A nanobody against a DUF2283 domain-containing protein

The starting design is a 121-residue nanobody that sits across the strands and tail of a DUF2283 domain-containing protein from Verrucomicrobiota. All structures and binding outcomes here are computed, and none are measured.

Target sequence: MKKETQKLIVHSSRPPVVEFDAEAMAVYVRFRPGKVARTVECEASSMHVAIDLNGRGDVLGIEAIGMQELVIEQLLAAARVETPKIDYSRARLIATGSLIPA

Starting nanobody: QVQLQESGGGLVQAGGSLRLSCTYSGQTSSIFGMGWFRQAPGKERETVATINFKGGSTQYADAVKGRFTISRDNAKDTVYLEMNSLKPEDTAVYYCASNSRFYSTEGTFNWGQGTQVTVSS

Structure prediction before any mutation:
Amino acid sequence: MKKETQKLIVHSSRPPVVEFDAEAMAVYVRFRPGKVARTVECEASSMHVAIDLNGRGDVLGIEAIGMQELVIEQLLAAARVETPKIDYSRARLIATGSLIPA
Amino acid sequence: QVQLQESGGGLVQAGGSLRLSCTYSGQTSSIFGMGWFRQAPGKERETVATINFKGGSTQYADAVKGRFTISRDNAKDTVYLEMNSLKPEDTAVYYCASNSRFYSTEGTFNWGQGTQVTVSS
């Protein structure tokens, strides 16, 4: 039975891996590994947001397109995603332009 | 949402050239990128070239670097694959695909019908 109030939750306190393509103004914040079972999309201000969930409904990662500056608190608020306390100073940032599927 | 139409395949001698075209229509503002992929008989489908619609950056498989060029004509809603110095191992069905996601998997692509490219010795 689903609650009437949707709440998306990251069940990991590990620092995320952030993949980005600055020319495309695209970022993916990956909080934990896993297979994507479904995606929730929304529009927030000037950006398009996609939230990837595993089979249990846990947040794996958040994609933003149109974000000129990554402010993780703003992204979480826009995506309506809650996290435990995370030390973002230890996040790994990876420059990528990859559109090549595995 | 997005419709793809490929053309330009055919039979060509080794060392020759072909240009493939992929015209896209429908919900085209949602396209993040497009690419060309190929599948030879008995092999898995592989990436040939991709182009990012947001910045124009391109990526190529090692096997085609220097010989193939992906490009986009925004006015004609068409992505091209210019194939030069063709080799018999380039023989495959070539597919155009689009994707609305930056973080993509094979399941997030919209695929065209494919066009056969055959390179004879």

Numbering runs sequentially along each chain, without an antibody scheme. The binder's CDR3 lays Arg101, Phe102 and Tyr103 against the target's strands, while CDR1 and CDR2 meet its helix and tail. Edited residues always belong to the binder.

The first trial changes CDR3 Ser104, which grazes target Leu99, to Arg. Predicted binding is down, and the starting design remains the current lead. No reliable pose emerges to show why.

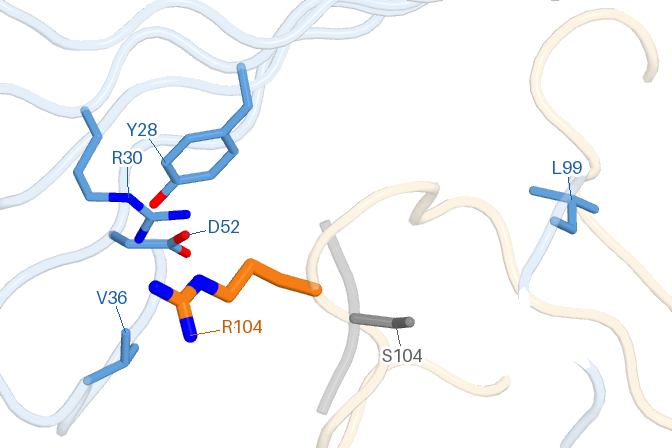
Ser104 to Arg near target Tyr28 and Leu99, with the old side chain gray, the new one orange and target residues blue. Only one of the repeated predictions is pictured each time, with dashes for its possible hydrogen bonds; the description keeps to bonds found in a majority of the models.

Next, CDR3 Asn99, which has no steady target contact, goes to Thr. The edit boosts predicted binding and is kept. Threonine makes no steady contact either, and binder Phe109 leaves target Pro101, so the contacts do not explain the gain.

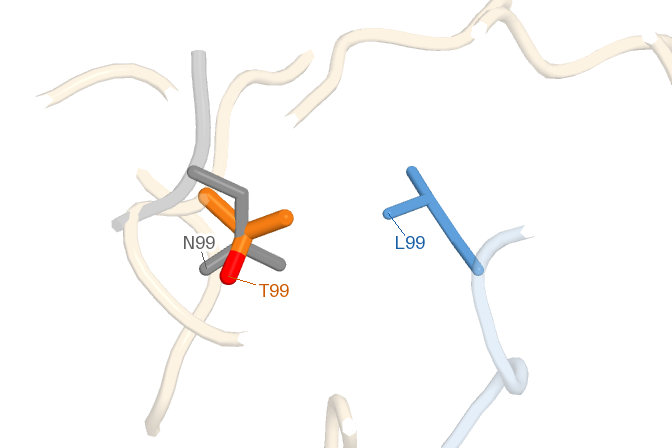
Asn99 to Thr beside target Leu99.

Tyr103 to Arg replaces a ring that rests on target Tyr28, at a position with a backbone hydrogen bond to target Glu63. The variant outperforms the current lead in predicted binding and is carried forward. Arginine keeps both contacts, forms a salt bridge with target Glu19, meets Pro101 and hydrogen-bonds to the target backbone at Ser98 and Ile100. Binder Ser104 also gains a backbone bond to target Leu99. These links probably outweigh the nearby like charge of target Arg30.

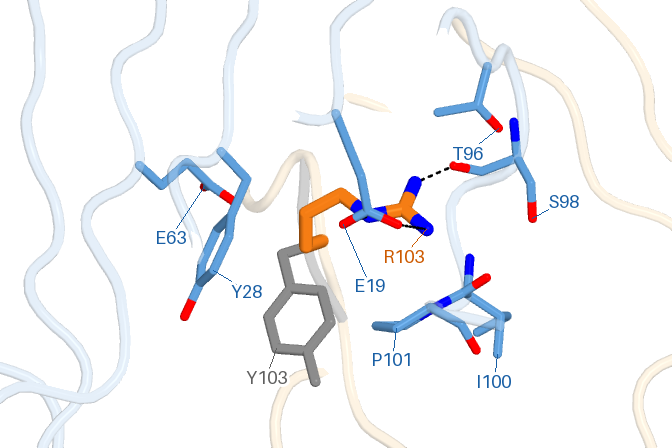
Tyr103 to Arg among target Glu19, Tyr28, Ser98 and Ile100.

CDR1 Phe32, nestled against target Ala24, Ala26, Ile65 and Leu99, becomes Ser. This appears to compromise modelled binding severely. The variant has no dependable pose, plausibly because a small polar group cannot cover this nonpolar patch.

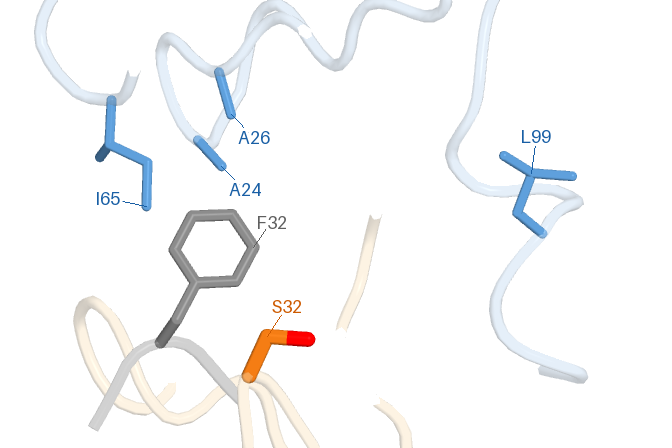
Phe32 to Ser facing target Ala24, Ala26, Ile65 and Leu99.

One trial combines Asn52 to Arg, Lys54 to Met and Phe102 to Tyr. In CDR2, Asn52 hydrogen-bonds to target Asp21 and Lys54 touches target Ala24; Phe102 fills a site spanning target Glu19 to Asp21, Ala26 to Tyr28, Glu63 and Ile65. The predicted effect on binding is strongly negative. The pose is uncertain, and no single edit can be blamed.

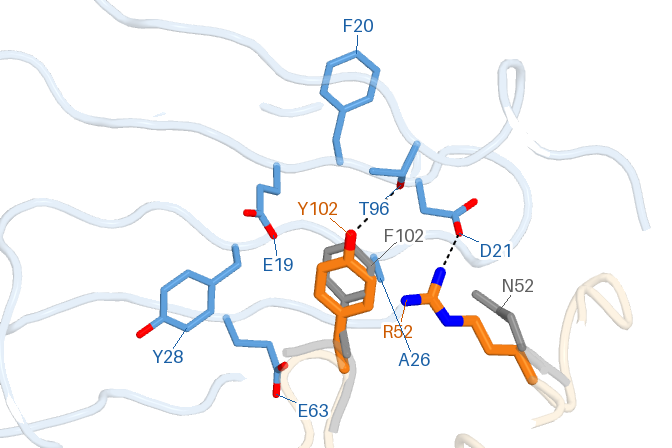
Phe102 to Tyr and Asn52 to Arg near target Asp21 and Tyr28.

Phe102 alone then goes to Val in that same site. With valine in place, predicted binding is far weaker than for the current lead. No convincing pose forms, suggesting that a short hydrophobic group cannot replace the ring.

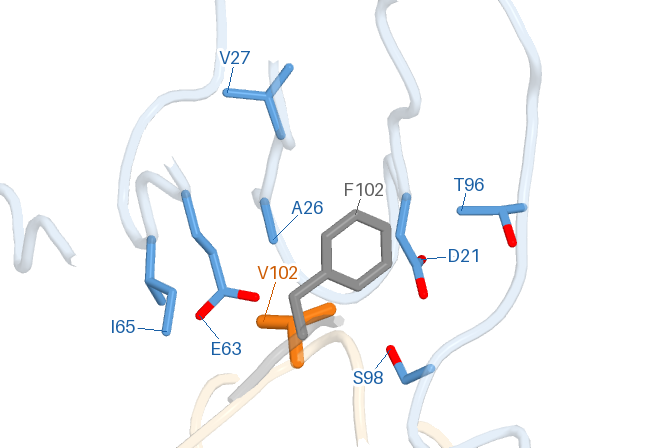
Phe102 to Val near target Ala26, Val27 and Ile65.

Lys54 to Ala, Arg101 to Ile and Phe109 to Tyr come together. Lys54 touches target Ala24, Arg101 forms salt bridges with target Asp52 and Glu63, and CDR3 Phe109 now leans on target Ile100. Computed binding is sharply down, without a reliable pose. Losing the salt bridges is a likely contributor, though it is not tested alone.

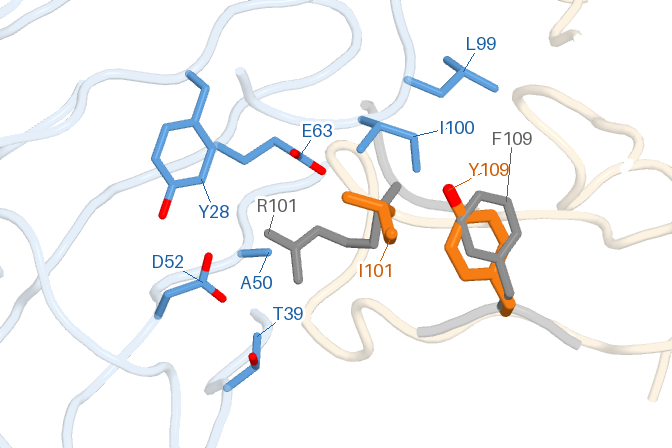
Arg101 to Ile and Phe109 to Tyr, laid onto the earlier pose near target Asp52, Glu63 and Ile100.

Thr99 to Asn and Arg103 to Tyr restore starting residues, alongside Ser104 to Asn. Thr99 grazes target Leu99, Ser104 bonds to its backbone, and Arg103 links target Glu19 with the tail. The set greatly reduces predicted binding. The pose shifts, Tyr103 lacks the salt bridge and tail bonds, and Asn104 finds no steady partner. A looser hold on the tail may contribute.

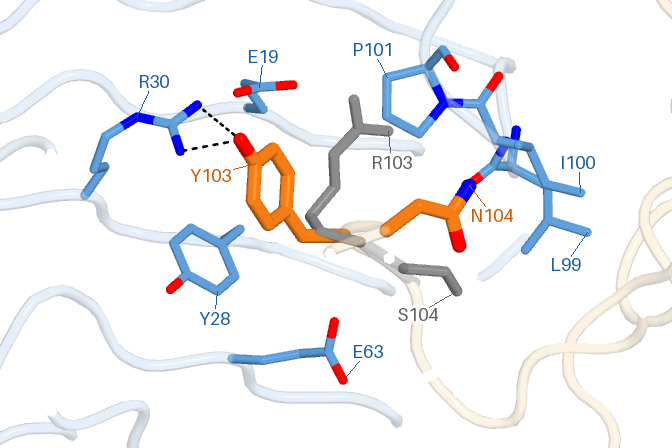
Arg103 to Tyr and Ser104 to Asn near target Glu19, Tyr28 and Leu99.

Phe32 to Tyr, on the nonpolar patch, joins Ser57 to Tyr and Thr99 to Glu. CDR2 Ser57 skims target Asp21 and Gly97, and Thr99 skims target Leu99. The variant is predicted to underperform the current lead by far. Tyr32 keeps the packing and Tyr57 reaches target Glu23 and Ser98, but binder Asn52 loses its hydrogen bond and Arg103 its tail bonds. Those losses may matter, though the edits cannot be separated.

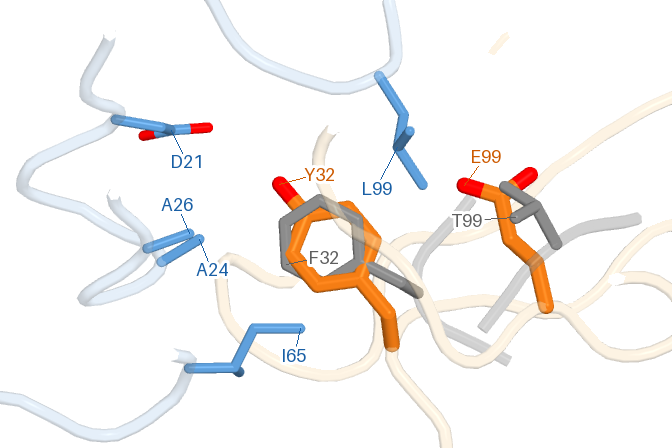
Phe32 to Tyr and Thr99 to Glu near target Ala24, Ile65 and Leu99.

Arg103, with its salt bridge and its backbone bond to target Glu63, next becomes Pro. Modelled binding appears badly compromised, and the pose is unresolved. Proline lacks both the charge and a backbone NH, and may also distort the loop.

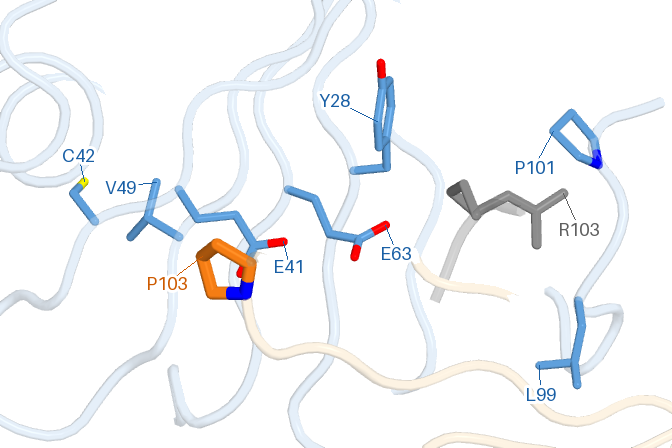
Arg103 to Pro, laid onto the earlier pose near target Tyr28 and Glu63.

Phe102 to Trp enlarges the ring lying against target Ala26, Val27 and Tyr28. The computed effect on binding is strongly negative. Tryptophan retains most contacts, but binder Phe32, Asn52 and Gln59 lose target Ala26, Asp21 and Ser98, respectively. Its bulk probably disturbs the surrounding fit.

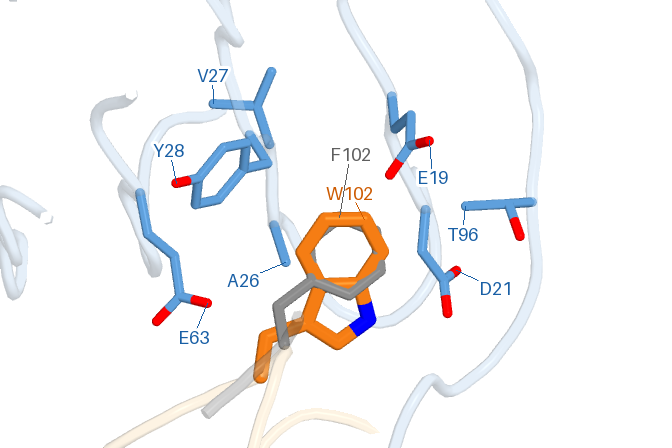
Phe102 to Trp among target Asp21, Ala26 and Tyr28.

Phe102 to Glu puts an acid in the same site. Binding is predicted to be far weaker than for the current lead, with no settled pose. The ring's packing is gone, and target Glu19, Asp21 and Glu63 would likely repel the charge.

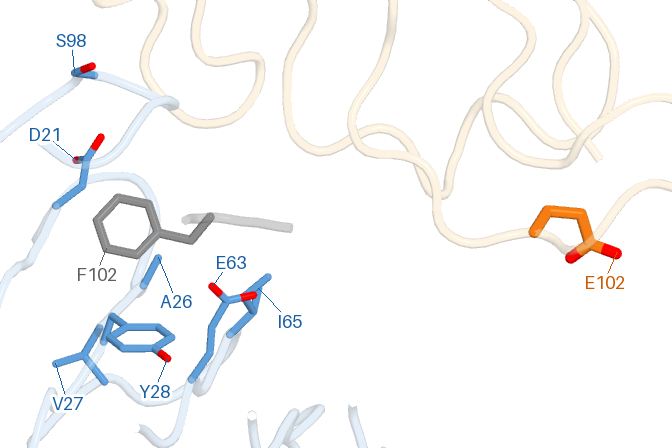
Phe102 to Glu, laid onto the earlier pose near target Asp21 and Glu63.

Gly33 to Ile alters a CDR1 residue grazing target Leu99, while Arg103 to Tyr and Ser104 to Arg replace residues bonded to the tail. Predicted binding is steeply down. The pose shifts, Tyr103 holds only target Tyr28 and Glu63, and Ile33 and Arg104 merely brush the tail. Losing Arg103 may again contribute.

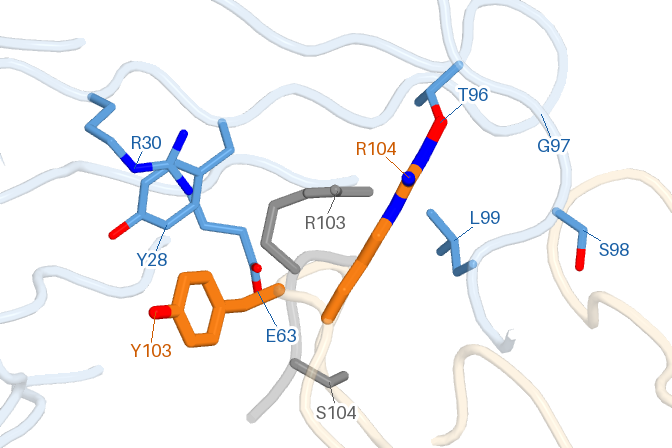
Arg103 to Tyr and Ser104 to Arg near target Tyr28, Ser98 and Leu99.

Ser104, bonded through its backbone to target Leu99, now becomes Leu. This leaves predicted binding about the same and is not kept. Leucine lies against target Leu99, Ile100 and Pro101, but the backbone bond disappears and binder Phe109 leaves target Ile100, so gains and losses may cancel.

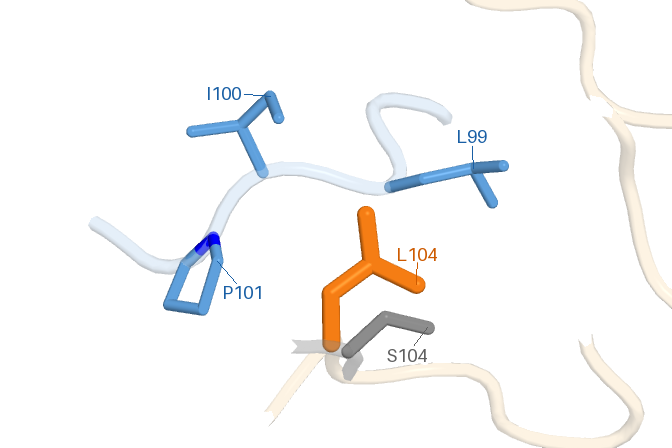
Ser104 to Leu beside target Leu99, Ile100 and Pro101.

Phe32 to Pro, Asn52 to Gln and Ser104 to Gly change the partners of the target's nonpolar patch, Asp21 and Leu99 backbone. Predicted binding falls far short of the current lead. No trustworthy pose remains; removing the Phe32 ring could suffice, but the edits are confounded.

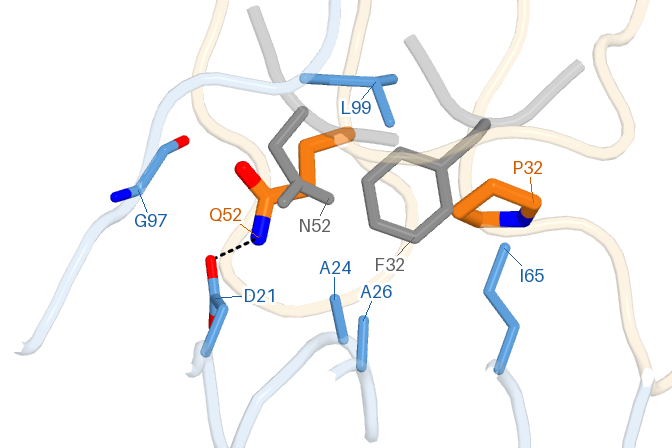
Phe32 to Pro and Asn52 to Gln near target Asp21, Ala26 and Leu99.

Arg103, still linking target Glu19 to the tail, goes to Leu. The edit appears to compromise modelled binding. Leucine keeps the packing on target Glu19 and Tyr28 and the backbone bond to Glu63, suggesting that arginine's polar tip supplies its advantage.

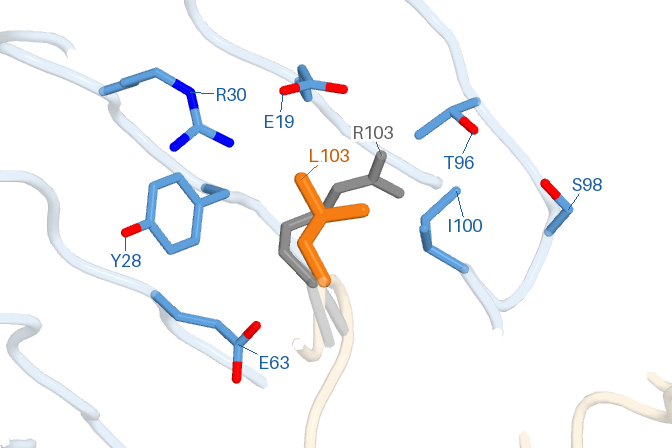
Arg103 to Leu near target Glu19, Tyr28 and Glu63.

CDR2 Gly55, which just reaches target Glu23, becomes Thr. The predicted effect on binding is positive, and the edit is kept. Threonine rests on Glu23 and Ala24 of the target's helix. This added surface may outweigh the hydrogen bonds lost from binder Asn52 to target Asp21 and from binder Arg103 to target Ile100.

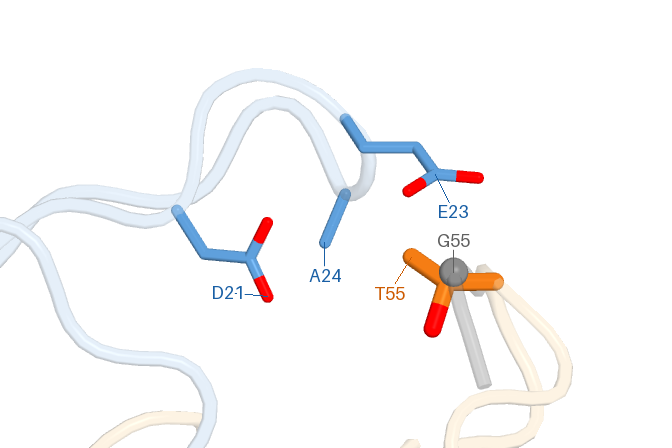
Gly55 to Thr beside target Asp21, Glu23 and Ala24.

Thr28 to Ile, Thr55 to Ser and Ser104 to Arg are tried together. CDR1 Thr28 has no steady contact, Thr55 sits on the helix, and Ser104 now only brushes target Leu99 and Pro101. With these in place, predicted binding is stronger than for the current lead, and all are kept. Ile28 has no steady partner, and Ser55 retains the helix contacts. Arg104 forms a salt bridge with target Glu19, lies against Leu99 and makes a backbone bond with Ala102, while binder Arg103 switches from target Glu19 to Asp52. Pairing both acids may help, but no edit is isolated, and Arg104 fares poorly in earlier backgrounds.

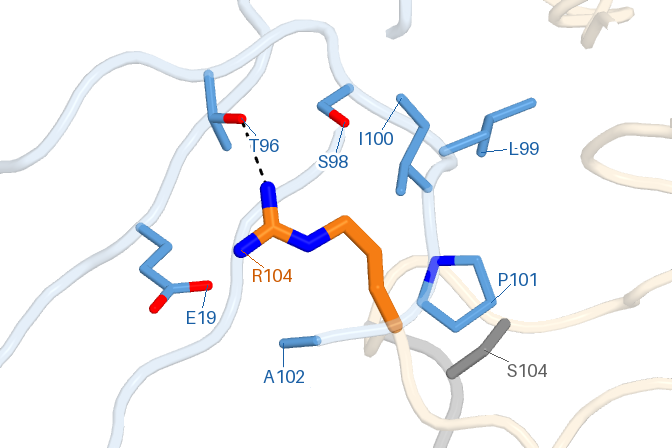
Ser104 to Arg near target Glu19, Leu99 and Ala102.

This design is the best overall, with predicted binding far better than the start and a confidently modelled interface. It carries Ile28, Ser55, Thr99, Arg103 and Arg104.

Final nanobody: QVQLQESGGGLVQAGGSLRLSCTYSGQISSIFGMGWFRQAPGKERETVATINFKSGSTQYADAVKGRFTISRDNAKDTVYLEMNSLKPEDTAVYYCASTSRFRRTEGTFNWGQGTQVTVSS

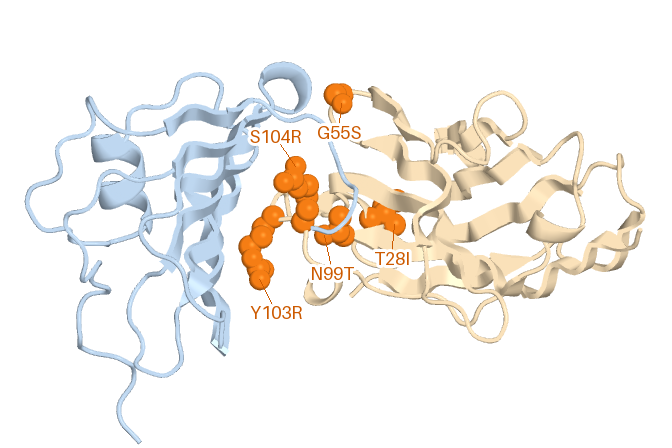
The final complex, target pale blue and binder pale orange, with side chains that differ from the start as orange spheres.

The predictions favor phenylalanine at binder position 32, on the target's nonpolar patch, and at 102, on its strands. Around these rings they favor arginines at 101 and 103 facing the target's acids, with another at 104 only in a suitable background. A small hydroxyl-bearing side chain at 55 suits the helix, and threonine at 99 helps for unclear reasons. They disfavor shrinking either ring, adding bulk or negative charge at 102, and replacing Arg103 with an uncharged residue, especially proline.